# Exploring a minibinder's interface with a YbhB/YbcL family protein

The starting design is a 63-residue minibinder that lays two helices against its target, a YbhB/YbcL family Raf kinase inhibitor-like protein from Candidatus Aquicultor secundus. Every structure and outcome here is a computer's prediction, with no experiment behind it.

Target sequence: MKLTSSAFHNNSAIPVKYANTGVPGGQNISIPLGWQDAPAGTKSFAISIIDTSANNWVHWMVINIPAATTSLPEGASGKKMPAGSKELTNTFGTPGYGGPQPPPGSGPHNYVTTIYALNVDTASMSEQPAADRFEQALDGKVLAKTSLTGMFSQ

Starting binder: MNLTRRERQIVIRIANIIMEILKYLVAKLNRIGSKEAKEQADIFFDMVYYLGDLVQEFEEADK

Predicted complex (target, then binder):
Amino acid sequence: MKLTSSAFHNNSAIPVKYANTGVPGGQNISIPLGWQDAPAGTKSFAISIIDTSANNWVHWMVINIPAATTSLPEGASGKKMPAGSKELTNTFGTPGYGGPQPPPGSGPHNYVTTIYALNVDTASMSEQPAADRFEQALDGKVLAKTSLTGMFSQ
Amino acid sequence: MNLTRRERQIVIRIANIIMEILKYLVAKLNRIGSKEAKEQADIFFDMVYYLGDLVQEFEEADK
């Protein structure tokens, strides 16, 4: 299974437009994503974006993405999410995508996007899980997972 | 700073508790949504980052 973005390459910089509104030039636009080669038996997808440089701060969590879905367009969060999908509450306290906002001068942060191919059509979990609780709720349901890392600094 | 392993573990536990409180406050302030509340939430977000960096430094020292 392969996860890509048309906006950046793995281990490369995330363009500033996808950063949070507190960052100069940031527009809080969710990143575009594409994936392929999901295992046979995949019934849904889940996605997370986590800042591993900021105590696993959750920037995006999505569950119940239909198995036929292979991409999310730029700016999908809150607007053009696939029917049946559910955006959970991020660590900023808002539903959906919250873009990078690392402290100025803190160096580059790693924003790890992970996609999970699941053997169930719906997952059940709290509305605002911590990063470890999100993954724990998927235990026993994951057929495959893969990650895409973007970097951002201000 | 020349702390023992036990002292570092105590600091890590305290820092983790503080970070969870700050995350909760960030979420509450952002839901209020006023300019002043969002500015305060940004300050608390930065504190979570710096405390997390301290915890990571102490965890590396215990390897």

On the binder's first helix, Met19, Lys23, Val26 and Asn30 run past target Asn55, Trp57, Thr91 and Phe92. On the second, Phe45 and Val48 also lean on Trp57, while Asp42, Asp46, Tyr49 and Tyr50 face the target's Gln101 to Pro103 loop.

Each variant is built from, and compared with, the best design so far, which I call the working design. Mutations are always in the binder.

## 1. p.Ile10Arg, p.Lys23Glu and p.Val26Ile

Ile10 has no steady target contact. Lys23 hydrogen-bonds to the backbone of target Asn55 and lies against Asn55, Trp57 and Thr91, while Val26 touches Trp57.

This variant is predicted to lose affinity, and it has no reliable pose. I suspect the charge reversal, since glutamate cannot donate lysine's hydrogen bond, but the mutations cannot be separated.

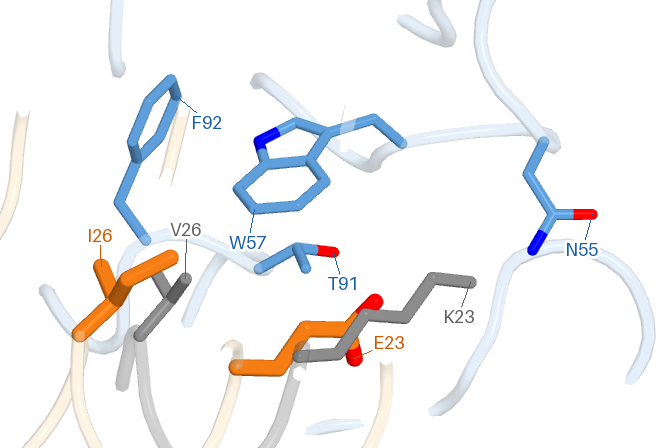
Close-up of p.Lys23Glu and p.Val26Ile, with old side chains gray, new ones orange, and target Asn55, Trp57, Thr91 and Phe92 blue. Dashes in these pictures mark polar contacts in a single prediction; the text follows the consensus of the predictions, so the two can differ.

## 2. p.Gly52Ala

Gly52, in the second helix, makes no consistent contact with the target.

The way I see it, p.Gly52Ala is a predicted gain for binding. The new methyl group rests on target Ala54, probably filling a small gap, and alanine also suits a helix better than glycine. Ala52 joins the working design.

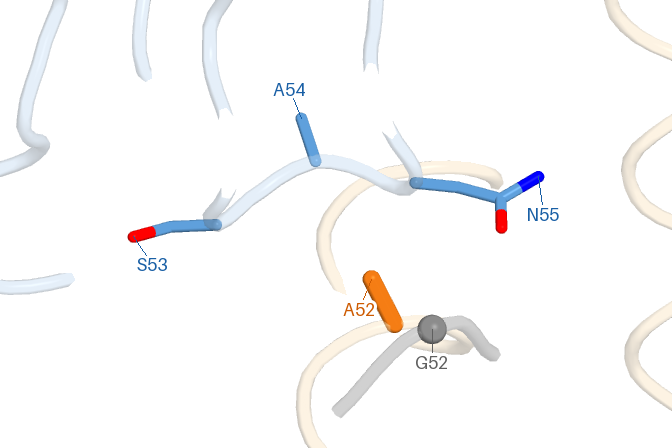
p.Gly52Ala beside target Ser53, Ala54 and Asn55.

## 3. p.Asn30Leu

Asn30 hydrogen-bonds to the backbone of target Phe92.

Taken alone, this variant may well bind less tightly than the working design, by the prediction. Leucine touches Phe92 but cannot hydrogen-bond, and the pose shifts. Binder Ala27, Phe45 and Tyr49 pick up target Phe92, Ala54 and Ser53, respectively, while Lys23 leaves target Thr91, and Asp42 and Phe45 leave Gln101. Greasy contact seems a poor substitute for the backbone bond.

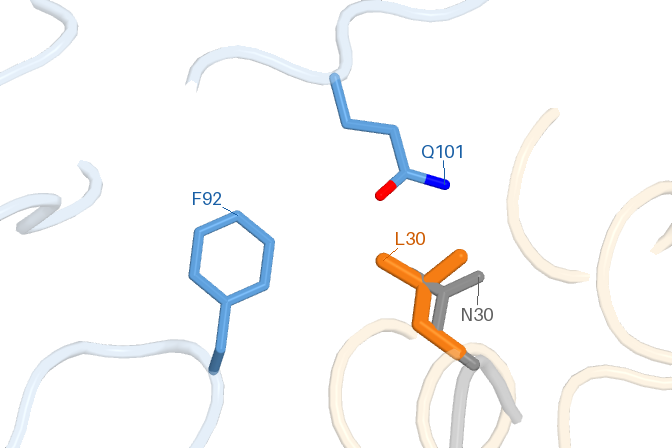
p.Asn30Leu near target Phe92 and Gln101, with the old binder laid onto the new pose.

## 4. p.Asp42Asn

Asp42 forms a hydrogen bond with target Gln101.

The p.Asp42Asn variant keeps about the same predicted affinity. Asparagine makes that bond too, so the negative charge looks dispensable. The working design retains Asp42.

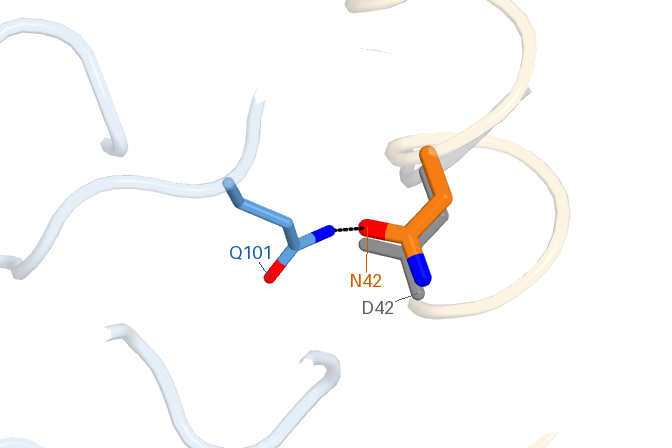
p.Asp42Asn next to target Gln101.

## 5. p.Asp46Met

Asp46 sits against target Pro103.

I read p.Asp46Met as a non-event for predicted binding. Methionine touches the same proline, apparently gaining little from being hydrophobic, and is not carried forward.

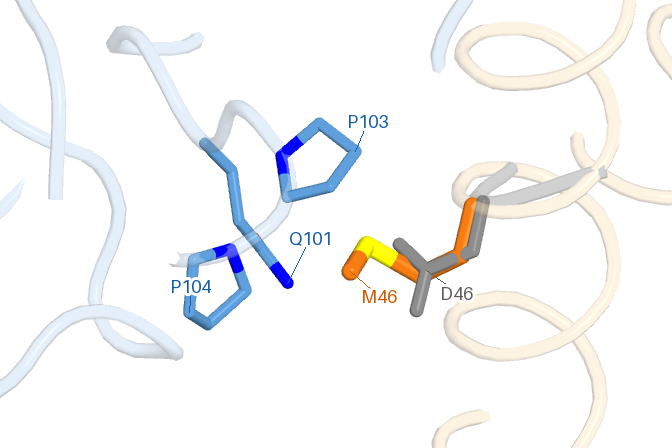
p.Asp46Met with target Gln101, Pro103 and Pro104.

## 6. p.Asn30Met, p.Asp42Gln and p.Ala52Tyr

Asn30 bonds to the target's Phe92 backbone, Asp42 bonds to Gln101, and Ala52 meets Ala54.

Together, these mutations are expected to leave the binder holding far less tightly, and no dependable pose emerges. Methionine cannot replace the bond at position 30, and tyrosine may be too bulky at 52, though neither can be singled out.

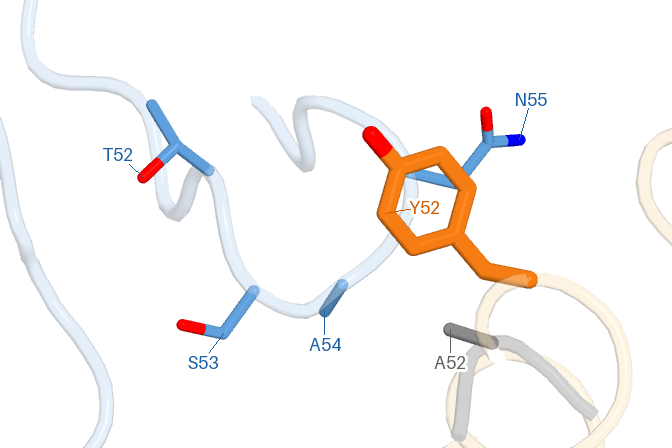
p.Ala52Tyr beside target Thr52, Ser53, Ala54 and Asn55.

## 7. p.Arg31Lys

In the working design, Arg31 hydrogen-bonds to the backbone of target Gly93.

The variant roughly keeps its computed affinity. Lysine has no steady contact, which suggests that the Gly93 bond contributes little. Arg31 stays.

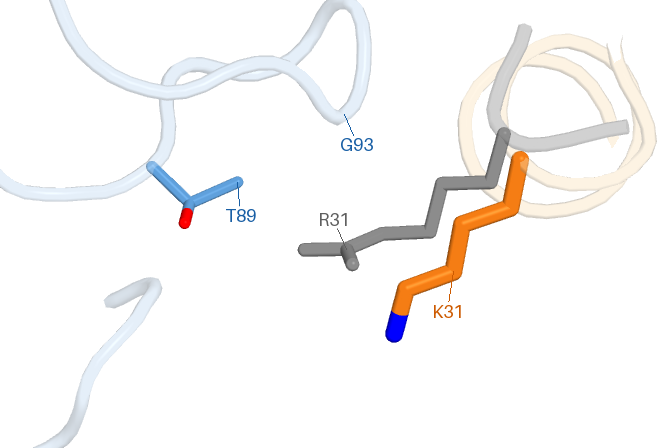
p.Arg31Lys near target Thr89 and Gly93.

## 8. p.Tyr49His

Tyr49 now hydrogen-bonds to target Asp51 and Tyr111, and nestles among Ala54, Pro102, Pro103 and His109.

As modelled, p.Tyr49His makes little difference to binding. Histidine gives up the hydrogen bonds and Pro102 but still reaches Ala54, Pro103 and His109. Ring packing may matter more here than the tyrosine hydroxyl. The working design keeps Tyr49.

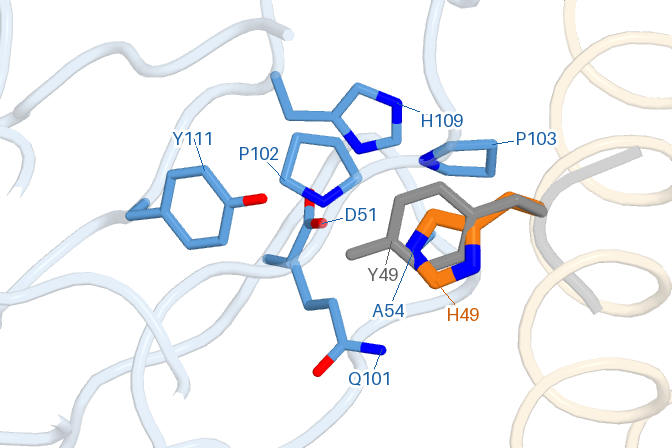
p.Tyr49His among target Asp51, Ala54, Gln101, Pro102, Pro103, His109 and Tyr111.

## 9. p.Tyr49Pro

The same tyrosine, with its bonds to target Asp51 and Tyr111 and its surrounding packing, becomes proline.

The prediction is that this variant may well bind less tightly than the working design. Proline touches only target Pro103 and His109. Unlike histidine, it misses Ala54 and tends to disrupt a helix, and either could explain the loss.

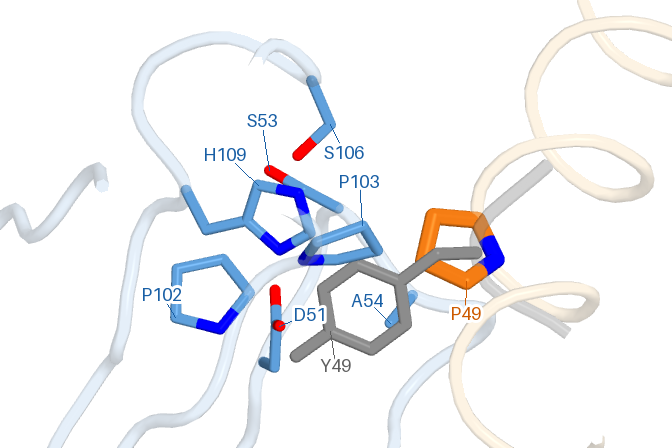
p.Tyr49Pro among target Asp51, Ser53, Ala54, Pro102, Pro103, Ser106 and His109.

## 10. p.Glu20Lys, p.Arg31Lys and p.Val48Ile

Glu20 only grazes target Asn55, Arg31 bonds to the Gly93 backbone, and Val48 leans on Trp57.

This variant loses much of its predicted affinity and has no trustworthy pose. Since p.Arg31Lys is neutral alone, suspicion falls on the charge reversal at 20, crowding of Trp57 by isoleucine, or the combination.

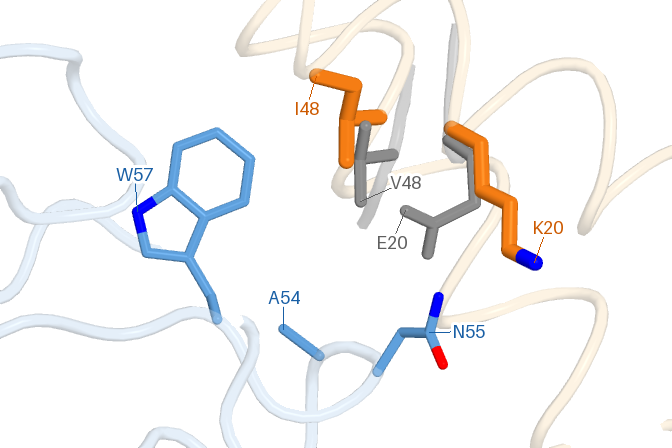
p.Val48Ile and p.Glu20Lys with target Ala54, Asn55 and Trp57.

## 11. p.Met19Lys

Met19 lies against target Asn55.

To my eye, p.Met19Lys is a large predicted loss for binding, with the binder's placement left uncertain. The side chains have similar reach, so the likely trouble is putting a charge where nonpolar packing is needed.

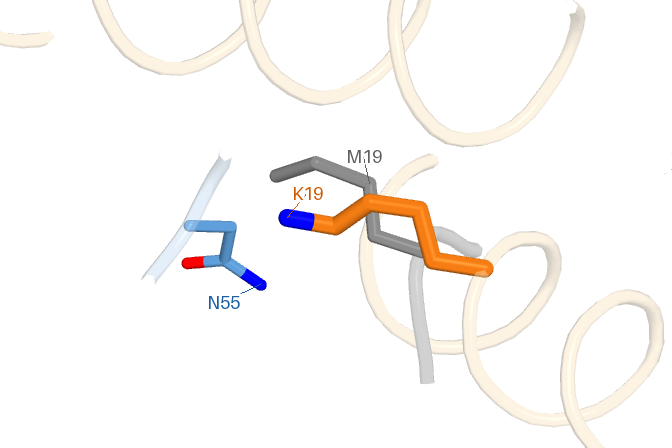
p.Met19Lys beside target Asn55.

## 12. p.Ala52Pro

Ala52 presses its methyl group against target Ala54.

On its own, this mutation is expected to make binding far weaker, and no convincing pose remains. Proline lacks the backbone hydrogen a helix relies on, so it probably distorts the binder where it comes close to the target.

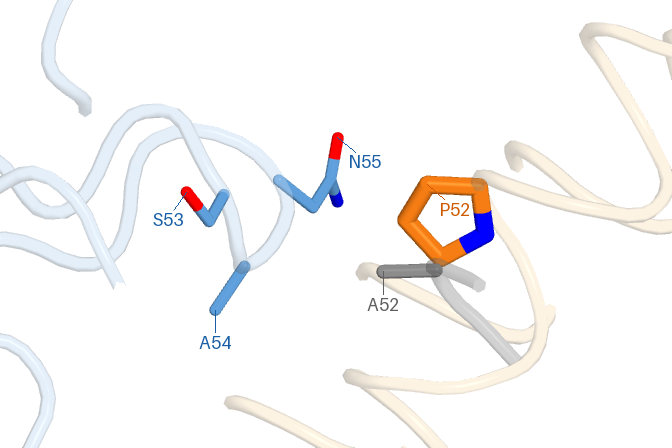
p.Ala52Pro beside target Ser53, Ala54 and Asn55.

## 13. p.Asp46Leu

Asp46, resting on target Pro103, now becomes leucine.

The variant keeps roughly its predicted affinity. Leucine touches Pro103 just as aspartate and methionine do, so this position seems fairly indifferent to polarity. Asp46 stays.

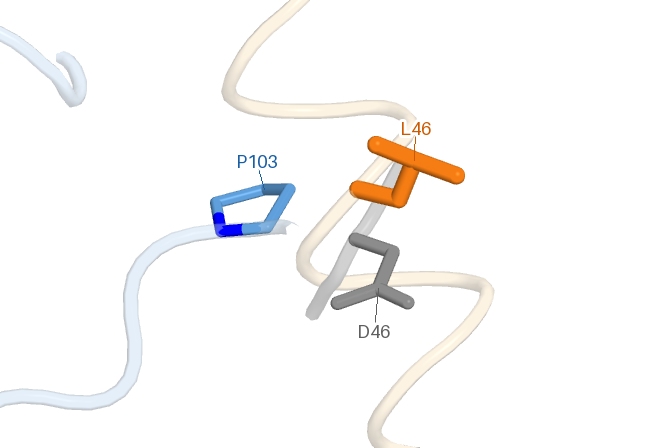
p.Asp46Leu against target Pro103.

## 14. p.Phe45Pro

Phe45 contacts target Trp57, Phe92 and Gln101.

I count p.Phe45Pro as a loss for modelled binding. Proline reaches only Trp57, and binder Arg31 drops its bond to target Gly93. Short reach and a strained helix are both plausible causes.

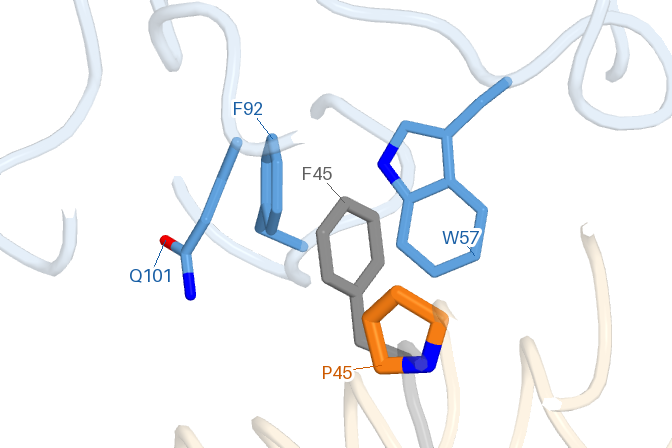
p.Phe45Pro with target Trp57, Phe92 and Gln101.

## 15. p.Phe45Lys

This time lysine replaces the ring that sits among target Trp57, Phe92 and Gln101.

Taken alone, this variant may well bind far more tightly than the working design, according to the prediction. Lysine gives up Phe92, stays against Trp57 and Gln101, and adds a hydrogen bond to the Gln101 backbone. Its carbon chain likely supplies the packing while its tip satisfies a backbone carbonyl, which phenylalanine cannot do. Lys45 enters the working design.

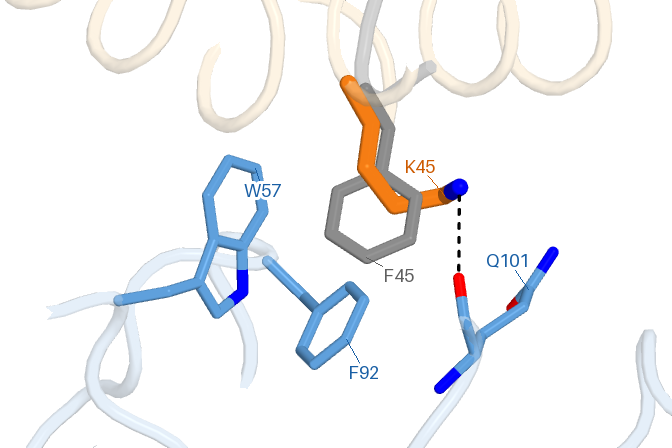
p.Phe45Lys with target Trp57, Phe92 and Gln101.

## 16. p.Met19Ile, p.Asp42Thr and p.Gln56Asn

Met19 touches target Asn55, Asp42 now only brushes Gln101, and Gln56 has no steady contact.

This variant gains predicted affinity. Ile19 keeps a nonpolar contact with target Asn55, Thr42 still just skims Gln101, and Asn56 hydrogen-bonds to the Ser53 backbone. That new bond is an appealing explanation, but nothing isolates it. All three mutations are carried forward.

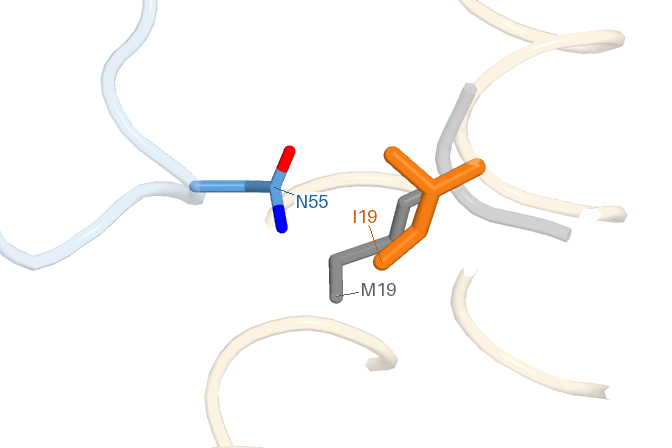
p.Met19Ile beside target Asn55.

## 17. p.Gln9Arg

Gln9, early in the first helix, has no regular contact with the target.

As I see it, p.Gln9Arg leaves predicted binding about where it is. Arginine finds no partner either, presumably being too distant, and Gln9 stays.

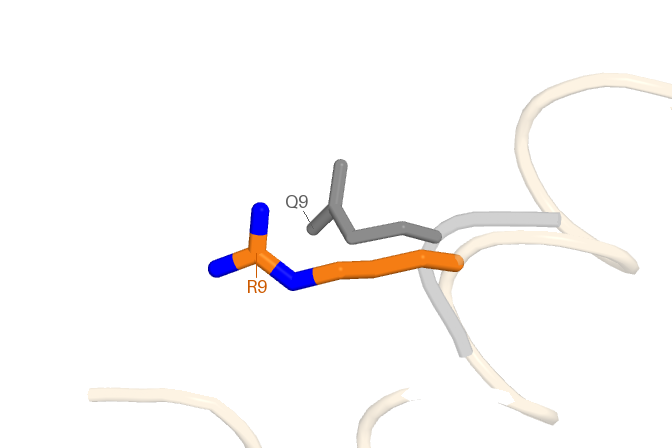
p.Gln9Arg, with no target residue close enough to be drawn.

## 18. p.Asn30Gln

Asn30 still hydrogen-bonds to the backbone of target Phe92.

By itself, this mutation is expected to loosen binding. Glutamine touches Phe92 without making the bond, and binder Arg31 loses its link to target Gly93. With leucine also falling short, the site seems to need asparagine's length as well as its amide.

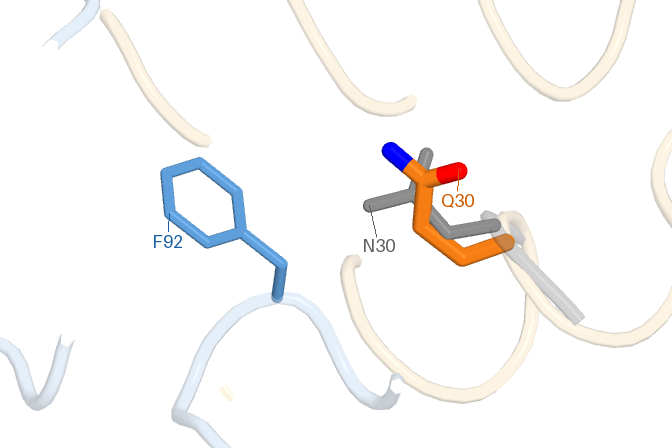
p.Asn30Gln next to target Phe92.

## 19. p.Lys45Leu, p.Asp46Tyr and p.Val48Arg

Lys45 lies along target Trp57 and Gln101 and bonds to the latter's backbone. Asp46 touches Pro103, and Val48 touches Trp57.

The variant loses predicted affinity, and its pose shifts. Leu45 contacts target Trp57, Phe92 and Gln101 without the backbone bond. Tyr46 spreads over Gln101, Pro103 and Pro104 and bonds to Gln154, while Arg48 meets Trp57 and Thr91 and bonds to the Thr91 backbone.

Around target Asn55, binder Asp53 gains a hydrogen bond and Asn56 a contact, but Ile19 lets go and Lys23 loses its hydrogen bonds. The new contacts apparently fail to repay what is lost, though no single mutation can be blamed.

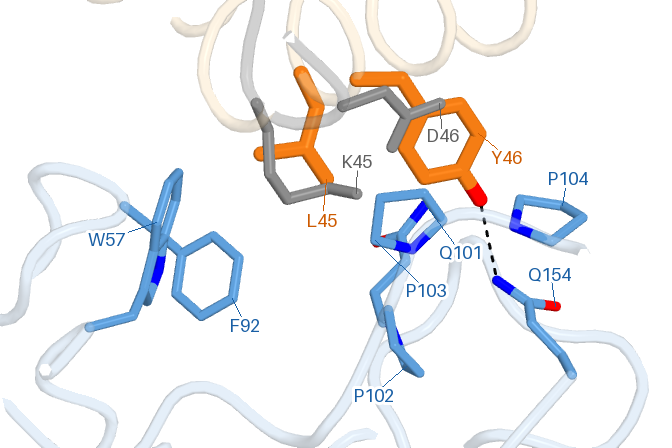
p.Lys45Leu and p.Asp46Tyr with target Trp57, Phe92, Gln101, Pro102, Pro103, Pro104 and Gln154.

## The final design

The best design is variant 16, which carries p.Met19Ile, p.Asp42Thr, p.Phe45Lys, p.Gly52Ala and p.Gln56Asn. It is predicted to bind far better than the start, with a confidently modelled interface.

Final binder: MNLTRRERQIVIRIANIIIEILKYLVAKLNRIGSKEAKEQATIFKDMVYYLADLVNEFEEADK

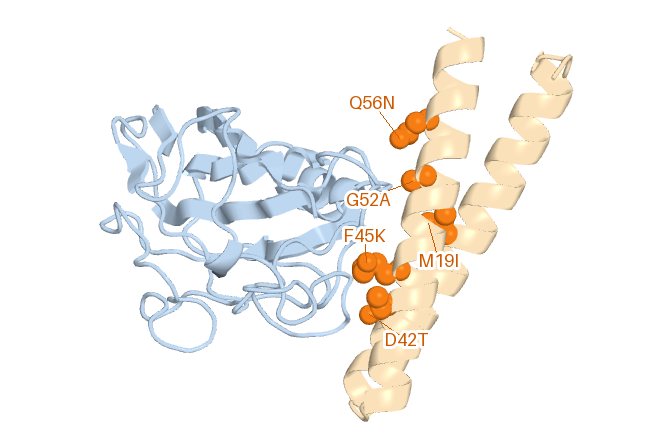
The whole final complex, with the target pale blue, the binder pale orange and side chains that differ from the start as orange spheres.

## What this target wants

The predictions favor a binder that packs around target Trp57 and hydrogen-bonds to the backbone of nearby loops. The clearest preferences are lysine at binder position 45, reaching target Gln101, and asparagine at 30, reaching Phe92. Lys23 bonds to target Asn55 and Asn56 to Ser53, although neither is tested alone.

For packing, they favor a small alanine at 52 against target Ala54, a nonpolar residue at 19 against Asn55, and tyrosine or histidine at 49 beside Pro103 and His109. Val26 and Val48 cover Trp57, with larger replacements tried only in combinations that fare worse. Positions 9, 31, 42 and 46 tolerate the single mutations tried.

The predictions argue against proline at 45, 49 or 52, lysine at 19, and leucine or glutamine at 30. They also caution against collecting new contacts at the cost of those already made with target Asn55 and the Gln101 backbone.